The target was a thioredoxin domain-containing protein from Nitrospirota: MTAMGMARIPPGTSAASFDLPSLDGGRMGSKDFAGKVVLLNFWATWCGPCKDEMPSLGRLREQLDPNVFAVVTMTTDVQADGIRRFLAQLRVTLPVLFDEQQDVSRAFMVRGLPTTFLIAADGTVLARAVGPREWDSAAAVALMQQALGQK

The starting design was a minibinder of 74 residues: DDYDYDDYRYYLLEPYDDEDEARDAAERFADEEYYDDDGGSFYKGKVYISYNEDQDKYYFRFESEEDLEEFLDQ

Modelled complex:
């Protein structure tokens, strides 16, 4: 367990690759984040606690260097217009990828929401959290900085 | 009566399409009697099943990751 109550994943577990449609148009995938520490969040529009934590994910993303750290969200929903309005109302800027067929959710063995993975720069999965967190807390920032130091 | 849906912050990814199936799954998981809430939602002790009227879906919600994992293992 980490300071954020994330469960540590056995060493050597590689993150599944992905290539998905993006809310902003076009596609984004694993190659766009190569070499970065990634906080990968799975959510849905019908999941209140998922939405409640999103502002903190946005604030965390703003605090860290985008050249080495990324926050990426994935949803099985296809409600693009509703998602745009929701994010705009909360003044949150986050990548949203559409995993409509649940292929990536299944590959990451996501069975509950919200679920968040911390992925090292080498593509290995370091930790997993099920349930909401305050991602811009001092503990969360310290955890991301530790992951950044593990290159 | 003392239930607070804000305490049930862990969602099962896959909802149920049918009320009877949802109630059967909740009954297999928990021994408490049902407490029906507004609009077709209901509690069964440590699980809250919220009904989404627009989607006609039943979303299982738990108070902890441990309860969610216990449900998935049954």
């Amino acid at each position: 367990m980490t300071a954020m109550g994330m469960a540590r994943i056995p060493p050597g577990t590689s993150a599944a690759s992905f290539d998905l449609p993006s809310l902003d148009g076009g596609r984004m995938g694993s190659k766009d984040f190569a070499g970065k520490v990634v906080l990968l969040n799975f959510w849905a529009t019908w999941c209140g606690p998922c939405k409640d934590e999103m502002p903190s994910l946005g604030r965390l993303r703003e605090q860290l260097d985008p050249n080495v750290f990324a926050v990426v969200t994935m949803t099985t929903d296809v409600q693009a217009d509703g998602i745009r309005r929701f994010l705009a109302q909360l003044r949150v800027t986050l990548p949203v990828l559409f995993d409509e067929q649940q292929d990536v959710s299944r590959a990451f063995m996501v069975r509950g929401l919200p679920t968040t993975f911390l992925i090292a720069a080498d593509g290995t999965v370091l930790a997993r959290a099920v349930g909401p967190r305050e991602w811009d807390s001092a503990a969360a920032v310290a955890l991301m900085q530790q992951a950044l130091g593990q290159k | 009566d003392d239930y607070d849906y804000d305490d049930y912050r862990y969602y099962l990814l896959e909802p149920y399409d049918d009320e009877d199936e949802a109630r059967d799954a909740a009954e297999r998981f928990a021994d408490e009697e049902y407490y029906d809430d507004d609009g077709g939602s209901f509690y069964k002790g440590k699980v809250y099943i919220s009904y989404n009227e627009d989607q006609d879906k039943y979303y299982f919600r738990f108070e902890s990751e441990e309860d969610l994992e216990e449900f998935l293992d049954q």

The site lay mostly on target loops: T45 to C47 with the adjoining helical P49, V110 to L113, and V130 to P132, with Q102 and the strand residue R128 also taking part. On the binder's first strand, R9 lay against target P49 and P132, Y10 against target V130 and G131, and Y11 against target W46, C47, P49 and L113. In the following loop, binder L13 met target V110, R111 and L113, and binder E14 hydrogen-bonded to target Q102. Backbone hydrogen bonds joined binder Y11 to target L113 and binder L13 to target R111. Binder Y59, on the fifth strand, rested on target W46. From the binder's second helix, E65 and E69 formed salt bridges with target R128, and L72 touched target R111.

All structures and outcomes described here were computed, and none was tested experimentally. Each variant was made from and compared with the template, meaning the best design so far, which was initially the starting design.

## Variant 1

After the swaps Y11V and L12P, the binder was predicted to bind more loosely. Valine kept the backbone hydrogen bond to target L113 but no longer packed against that residue. Proline, like the leucine before it, only grazed the target, and binder E69 lost its salt bridge to target R128. Proline lacks a backbone NH and suits strands poorly, so it may have distorted the first strand, although the swaps were not separated.

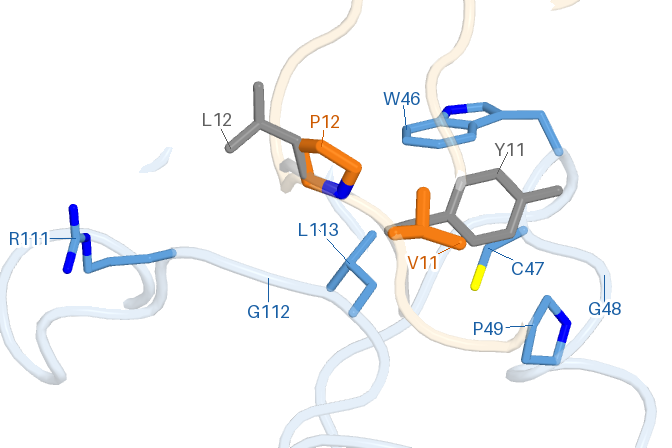
Y11V and L12P near target W46, C47, P49 and L113, with old side chains in gray, new ones in orange and target residues in blue. Throughout, dashed lines are the polar contacts of just the one model drawn; the text counts only contacts that most of the models share.

## Variant 2

The K57I, Y59I variant roughly kept its predicted affinity. Both fifth-strand isoleucines lay against target W46, whereas K57 had made no steady contact, and binder P15 joined them. Binder E14 lost its hydrogen bond to target Q102, and binder E69 switched from target R128 to R111. Gains and losses may have cancelled, and the template was unchanged.

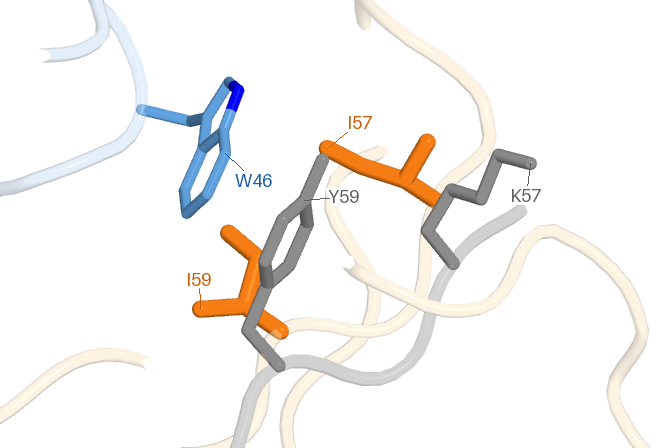
K57I and Y59I beside target W46.

## Variant 3

The R9L, Y59K variant was compared with the template, and its predicted binding was far worse. Leucine retained the arginine's contacts with target P49 and P132, while lysine stayed against target W46 and added a hydrogen bond to its backbone. The contacts did not explain the drop.

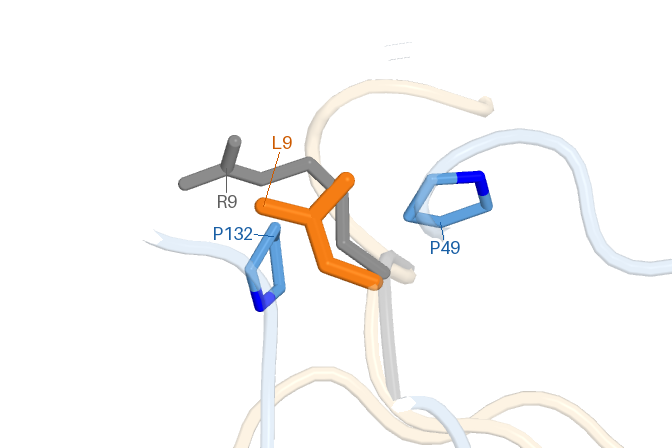
R9L beside target P49 and P132.

## Variant 4

After Y11Q, L12T, L68Y and L72E, binding was expected to be much looser. The binder could not be placed reliably, so its new contacts were unknown. Polar side chains had replaced Y11, which covered the target patch around W46 and L113, and L72, which touched target R111. Loss of nonpolar packing was one possible cause.

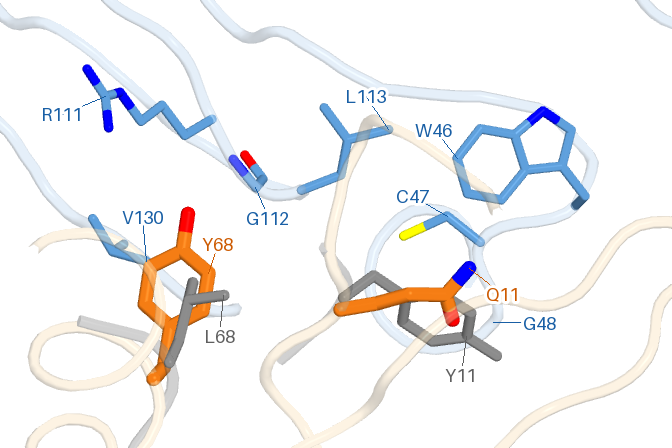
Y11Q and L68Y with target W46, G112, L113 and V130.

## Variant 5

The R9Y, E14N variant lost a great deal of predicted affinity. Asparagine preserved the loop's hydrogen bond to target Q102. Tyrosine, however, reached only target P49, where arginine had spanned P49 and P132. This made position 9 the likelier source of the loss, perhaps because a rigid ring fitted the two prolines less well than a long, flexible chain.

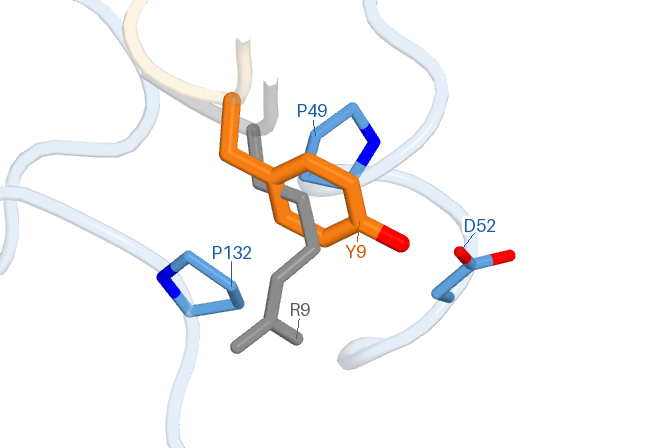
R9Y with target P49, D52 and P132.

## Variant 6

Set against the template, the E14I, D31S, K44E, V47I variant was predicted to bind worse. The isoleucine side chain at position 14 could not hydrogen-bond and only brushed target Q102. The other swapped positions had no steady target contact before or after, though they could have affected the binder's fold.

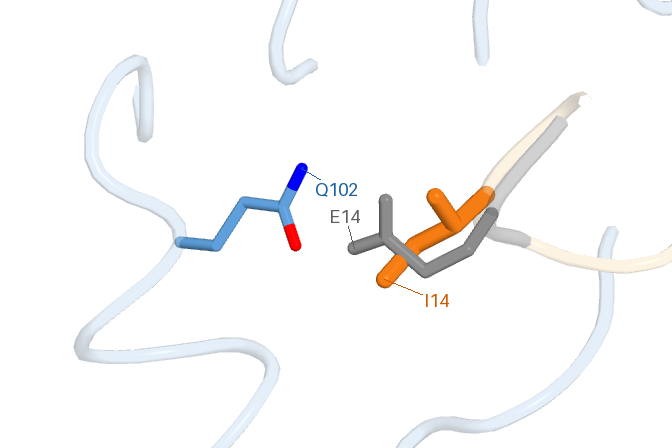
E14I beside target Q102.

## Variant 7

After Y11E, D31R, Q55Y and Y59I, the binder was expected to bind more loosely. Glutamate kept the backbone bond to target L113 but packed only against target C47. Binder Y55 gained contacts with target T45 and W46, binder I59 stayed on W46, and position 31 remained out of contact. The gains apparently did not offset placing a charge on a largely nonpolar patch.

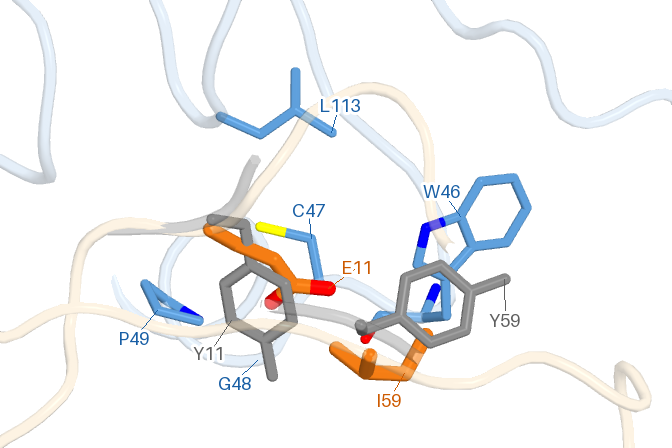
Y11E and Y59I with target W46, C47, P49 and L113.

## Variant 8

The Y11W, L12D, L13A, Q55N variant lost much of its predicted affinity, and no dependable binding arrangement emerged. The swaps at positions 11 to 13 altered the segment that had bonded to the backbone of target R111 and L113. Tryptophan may have been too bulky there, and alanine too small to replace the leucine's packing.

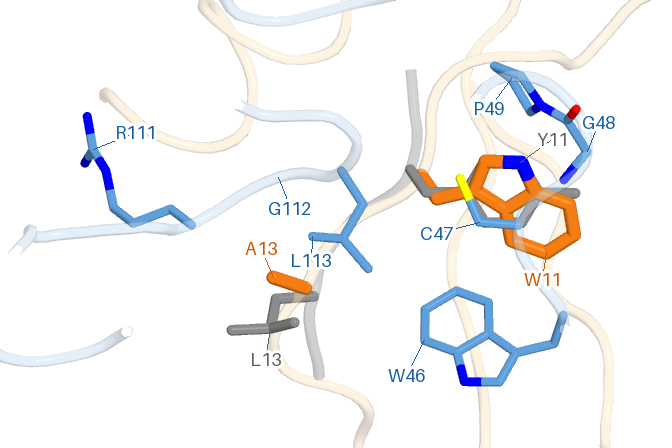
Y11W and L13A with target W46, P49, R111 and L113.

## Variant 9

The Y10E, L12M, E14N, E65P variant was judged far worse than the template in modelled binding, and its position on the target was uncertain. Binder Y10 and E65 had both touched target V130, and E65 had paired with target R128. A charge in place of the ring, or a proline in the second helix, could have disrupted that side of the interface.

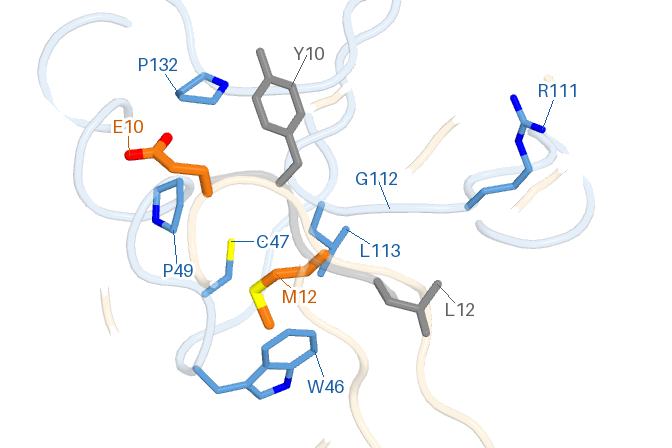
Y10E and L12M with target W46, R111, L113 and P132.

## Variant 10

After Y11T and L68M, binding was expected to be looser. Threonine retained the backbone bond to target L113, but its packing shrank to target W46 alone. Methionine settled onto target G112, which leucine had only grazed, while binder E69 lost its bridge to target R128. A small polar residue at position 11 probably covered the nonpolar patch poorly.

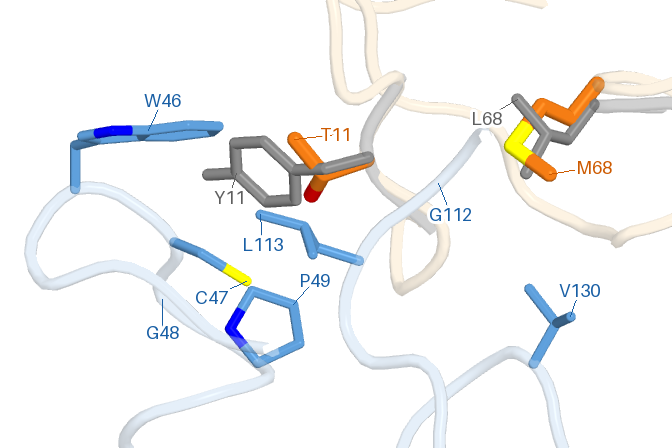
Y11T and L68M with target W46, G112, L113 and V130.

## Variant 11

The R9K, Y10R variant suffered a large loss of predicted affinity and could not be positioned with confidence. The original pair had covered target P49 and V130 to P132. Lysine preserved the charge at position 9, so the loss may have reflected removal of that arginine's flat guanidinium group, the tyrosine ring, or both.

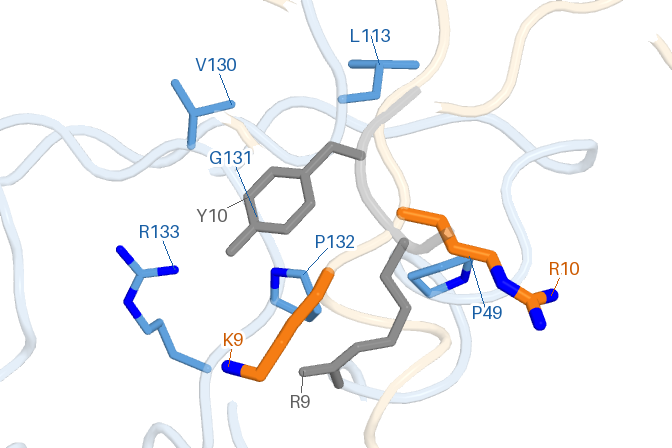
R9K and Y10R, laid onto the template's pose, with target P49, V130, G131 and P132.

## Variant 12

Compared with the template, the Y11V, Q55H, K57I, Y59I variant was predicted to bind better. Valine kept all the tyrosine's contacts, this time including packing against target L113. Histidine hydrogen-bonded to target T45 and lay against target W46, which glutamine had scarcely reached. Binder I57, I59 and P15 also gathered around W46. Binder E69 moved from target R128 to R111, and binder E14 lost its bond to target Q102.

Enclosing the large indole ring plausibly helped. However, the isoleucines alone had been neutral in variant 2, so the gain appeared to require Y11V, Q55H or both. This variant became the template, and all four swaps were carried forward.

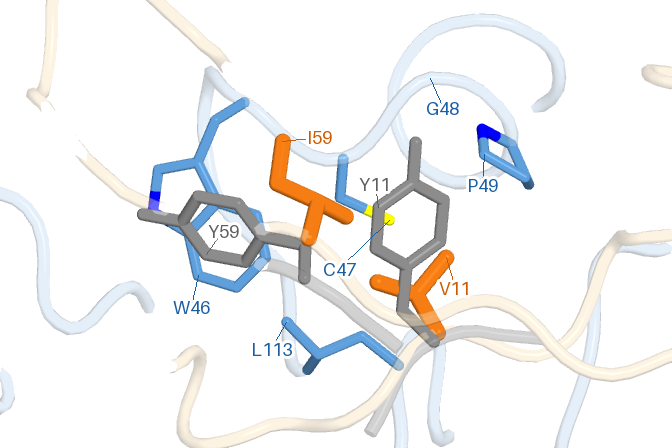
Y11V and Y59I with target W46, C47, P49 and L113.

## Variant 13

After N52D and I57V, the binder was predicted to bind more loosely. Valine, one carbon shorter than isoleucine, lost steady contact with target W46. Binder position 52, on the fourth strand, remained at the fringe of that ring. The shorter reach offered one explanation, though the added charge could also have contributed.

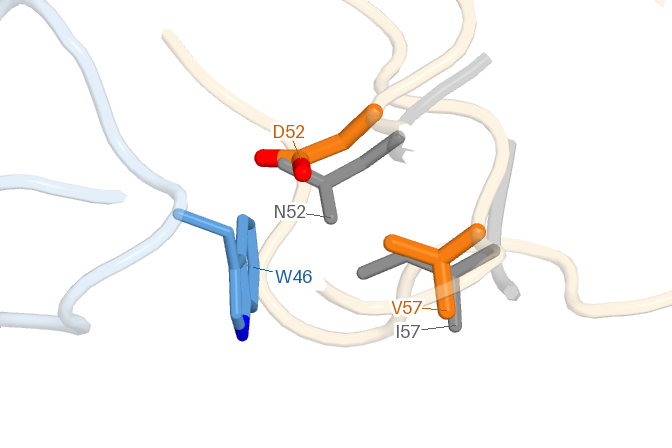
N52D and I57V beside target W46.

## Variant 14

The R9Y, I59M variant lost predicted affinity heavily. Methionine stayed against target W46, but tyrosine touched only target P132, and binder E69 lost its hold on target R111. As in variant 5, tyrosine at position 9 reached just one of the two prolines, which again suggested a poor fit.

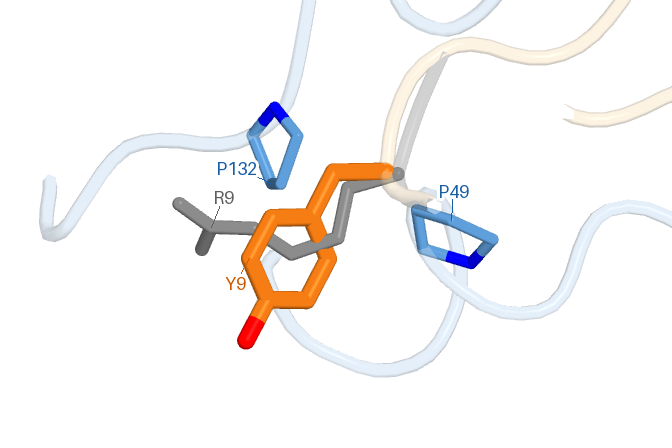
R9Y beside target P49 and P132.

## Variant 15

The L12W, N52V, H55S, D73R variant was assessed against the template, and its computed binding was far worse. No reliable complex was obtained. In the template, H55 had engaged target T45 and W46, and D73 had formed a salt bridge with target R111. Serine may have been too short to substitute, and arginine may have repelled R111. Binder positions 12 and 52 had made only marginal contact.

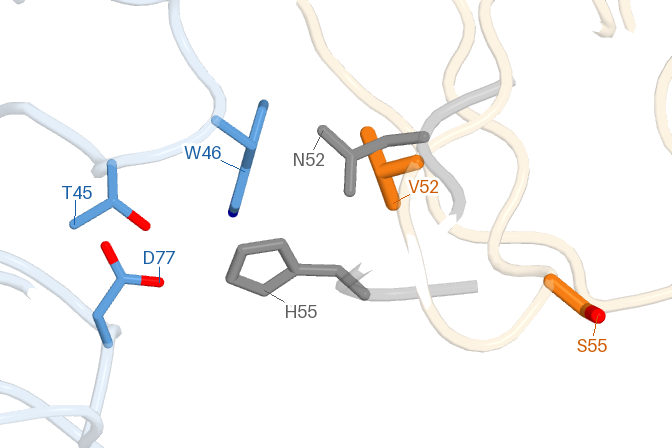
H55S and N52V, laid onto the template's pose, with target T45, W46 and D77.

## Variant 16

After D2P, V11W, L13G and I57K, binding was expected to be much looser, and the binder's placement was unresolved. Binder D2 had made no steady contact, but the other three residues had supplied nonpolar packing around target W46 and L113. As in variant 8, a bulky residue at position 11 and a very small one at 13 may have unseated the backbone pairing.

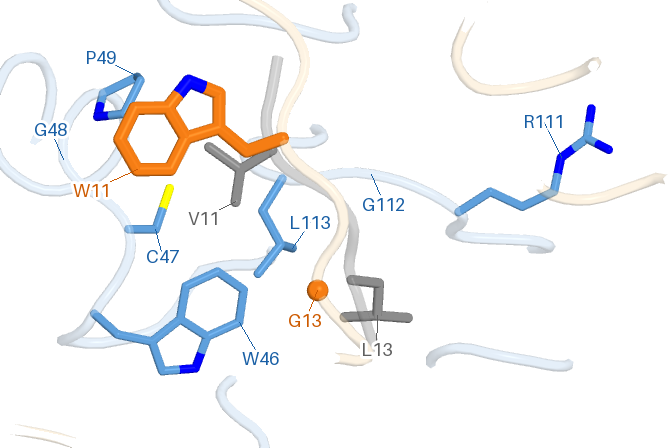
V11W and L13G with target W46, P49, R111 and L113.

## Variant 17

The V11M, E14Q, N52L, E65V variant lost predicted affinity. Glutamine restored a hydrogen bond to target Q102, and leucine added packing against target W46. However, methionine no longer packed against target L113, and V65 kept its contact with target V130 but could not pair with target R128. Binder E69 also released target R111. These losses presumably outweighed the gains.

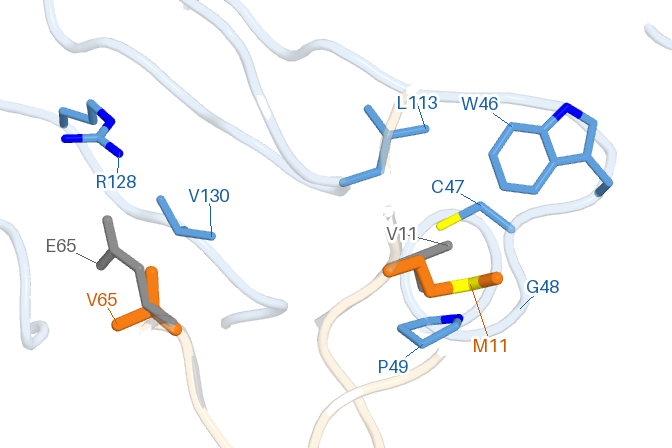
V11M and E65V with target W46, L113, R128 and V130.

## Variant 18

The E14Y, P15M variant was judged far worse than the template in predicted binding and gave no trustworthy pose. Binder P15 had rested on target W46, while E14 had only brushed target Q102. Removing proline may have loosened the loop, or tyrosine may have been difficult to accommodate.

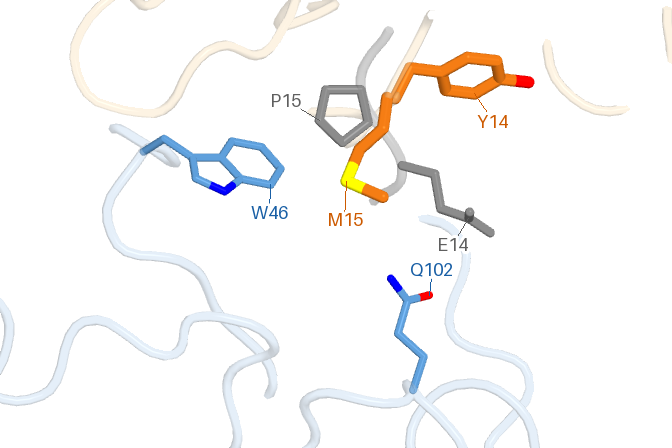
E14Y and P15M, laid onto the template's pose, with target W46 and Q102.

## Variant 19

After E14N and D31G, the binder was predicted to bind more tightly. Asparagine recovered the hydrogen bond to target Q102 that the template had lacked, consistent with the ready pairing of two amides. Position 31 made no steady contact before or after, although glycine could have influenced its loop, so the gain could not be assigned to E14N alone. Both swaps were kept.

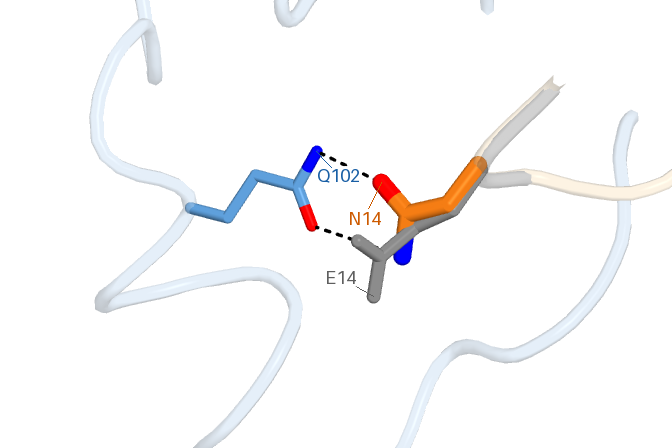
E14N beside target Q102.

## Final design

Variant 19 was the best design overall: DDYDYDDYRYVLLNPYDDEDEARDAAERFAGEEYYDDDGGSFYKGKVYISYNEDHDIYIFRFESEEDLEEFLDQ

It carried Y11V, E14N, D31G, Q55H, K57I and Y59I. Its predicted binding was far better than that of the starting design, and its interface was modelled with confidence.

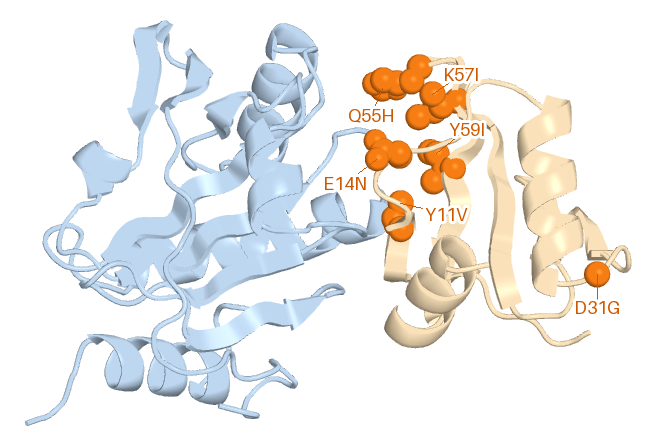
The final complex, with the target in pale blue, the binder in pale orange and side chains that differ from the start as orange spheres.

## What the predictions favored

The predictions favored a binder strand and loop that bonded to the backbone of target L113 and R111 through positions 11 and 13. The preferred side chains were valine at 11, where it reached target W46, C47, P49 and L113 together, and leucine at 13. Beside them, binder R9 spanned target P49 and P132, and binder Y10 covered target V130 and G131. Every variant that altered position 9 or 10 was predicted to be far worse, though each carried more than one swap.

The best designs surrounded target W46 with binder P15, H55, I57 and I59. Hydrogen-bonding side chains suited the polar edges, with binder H55 facing target T45 and binder N14 facing target Q102. Acidic residues on the second helix matched the target's arginines: binder E65 with R128, and binder E69 and D73 with R111.

The predictions disfavored variants with polar, charged or very bulky residues at binder position 11, proline at 12 or 65, shortened side chains at 13 or 57, or loss of P15 or the helix's acids. Because these swaps came in combination, each caution remained an inference.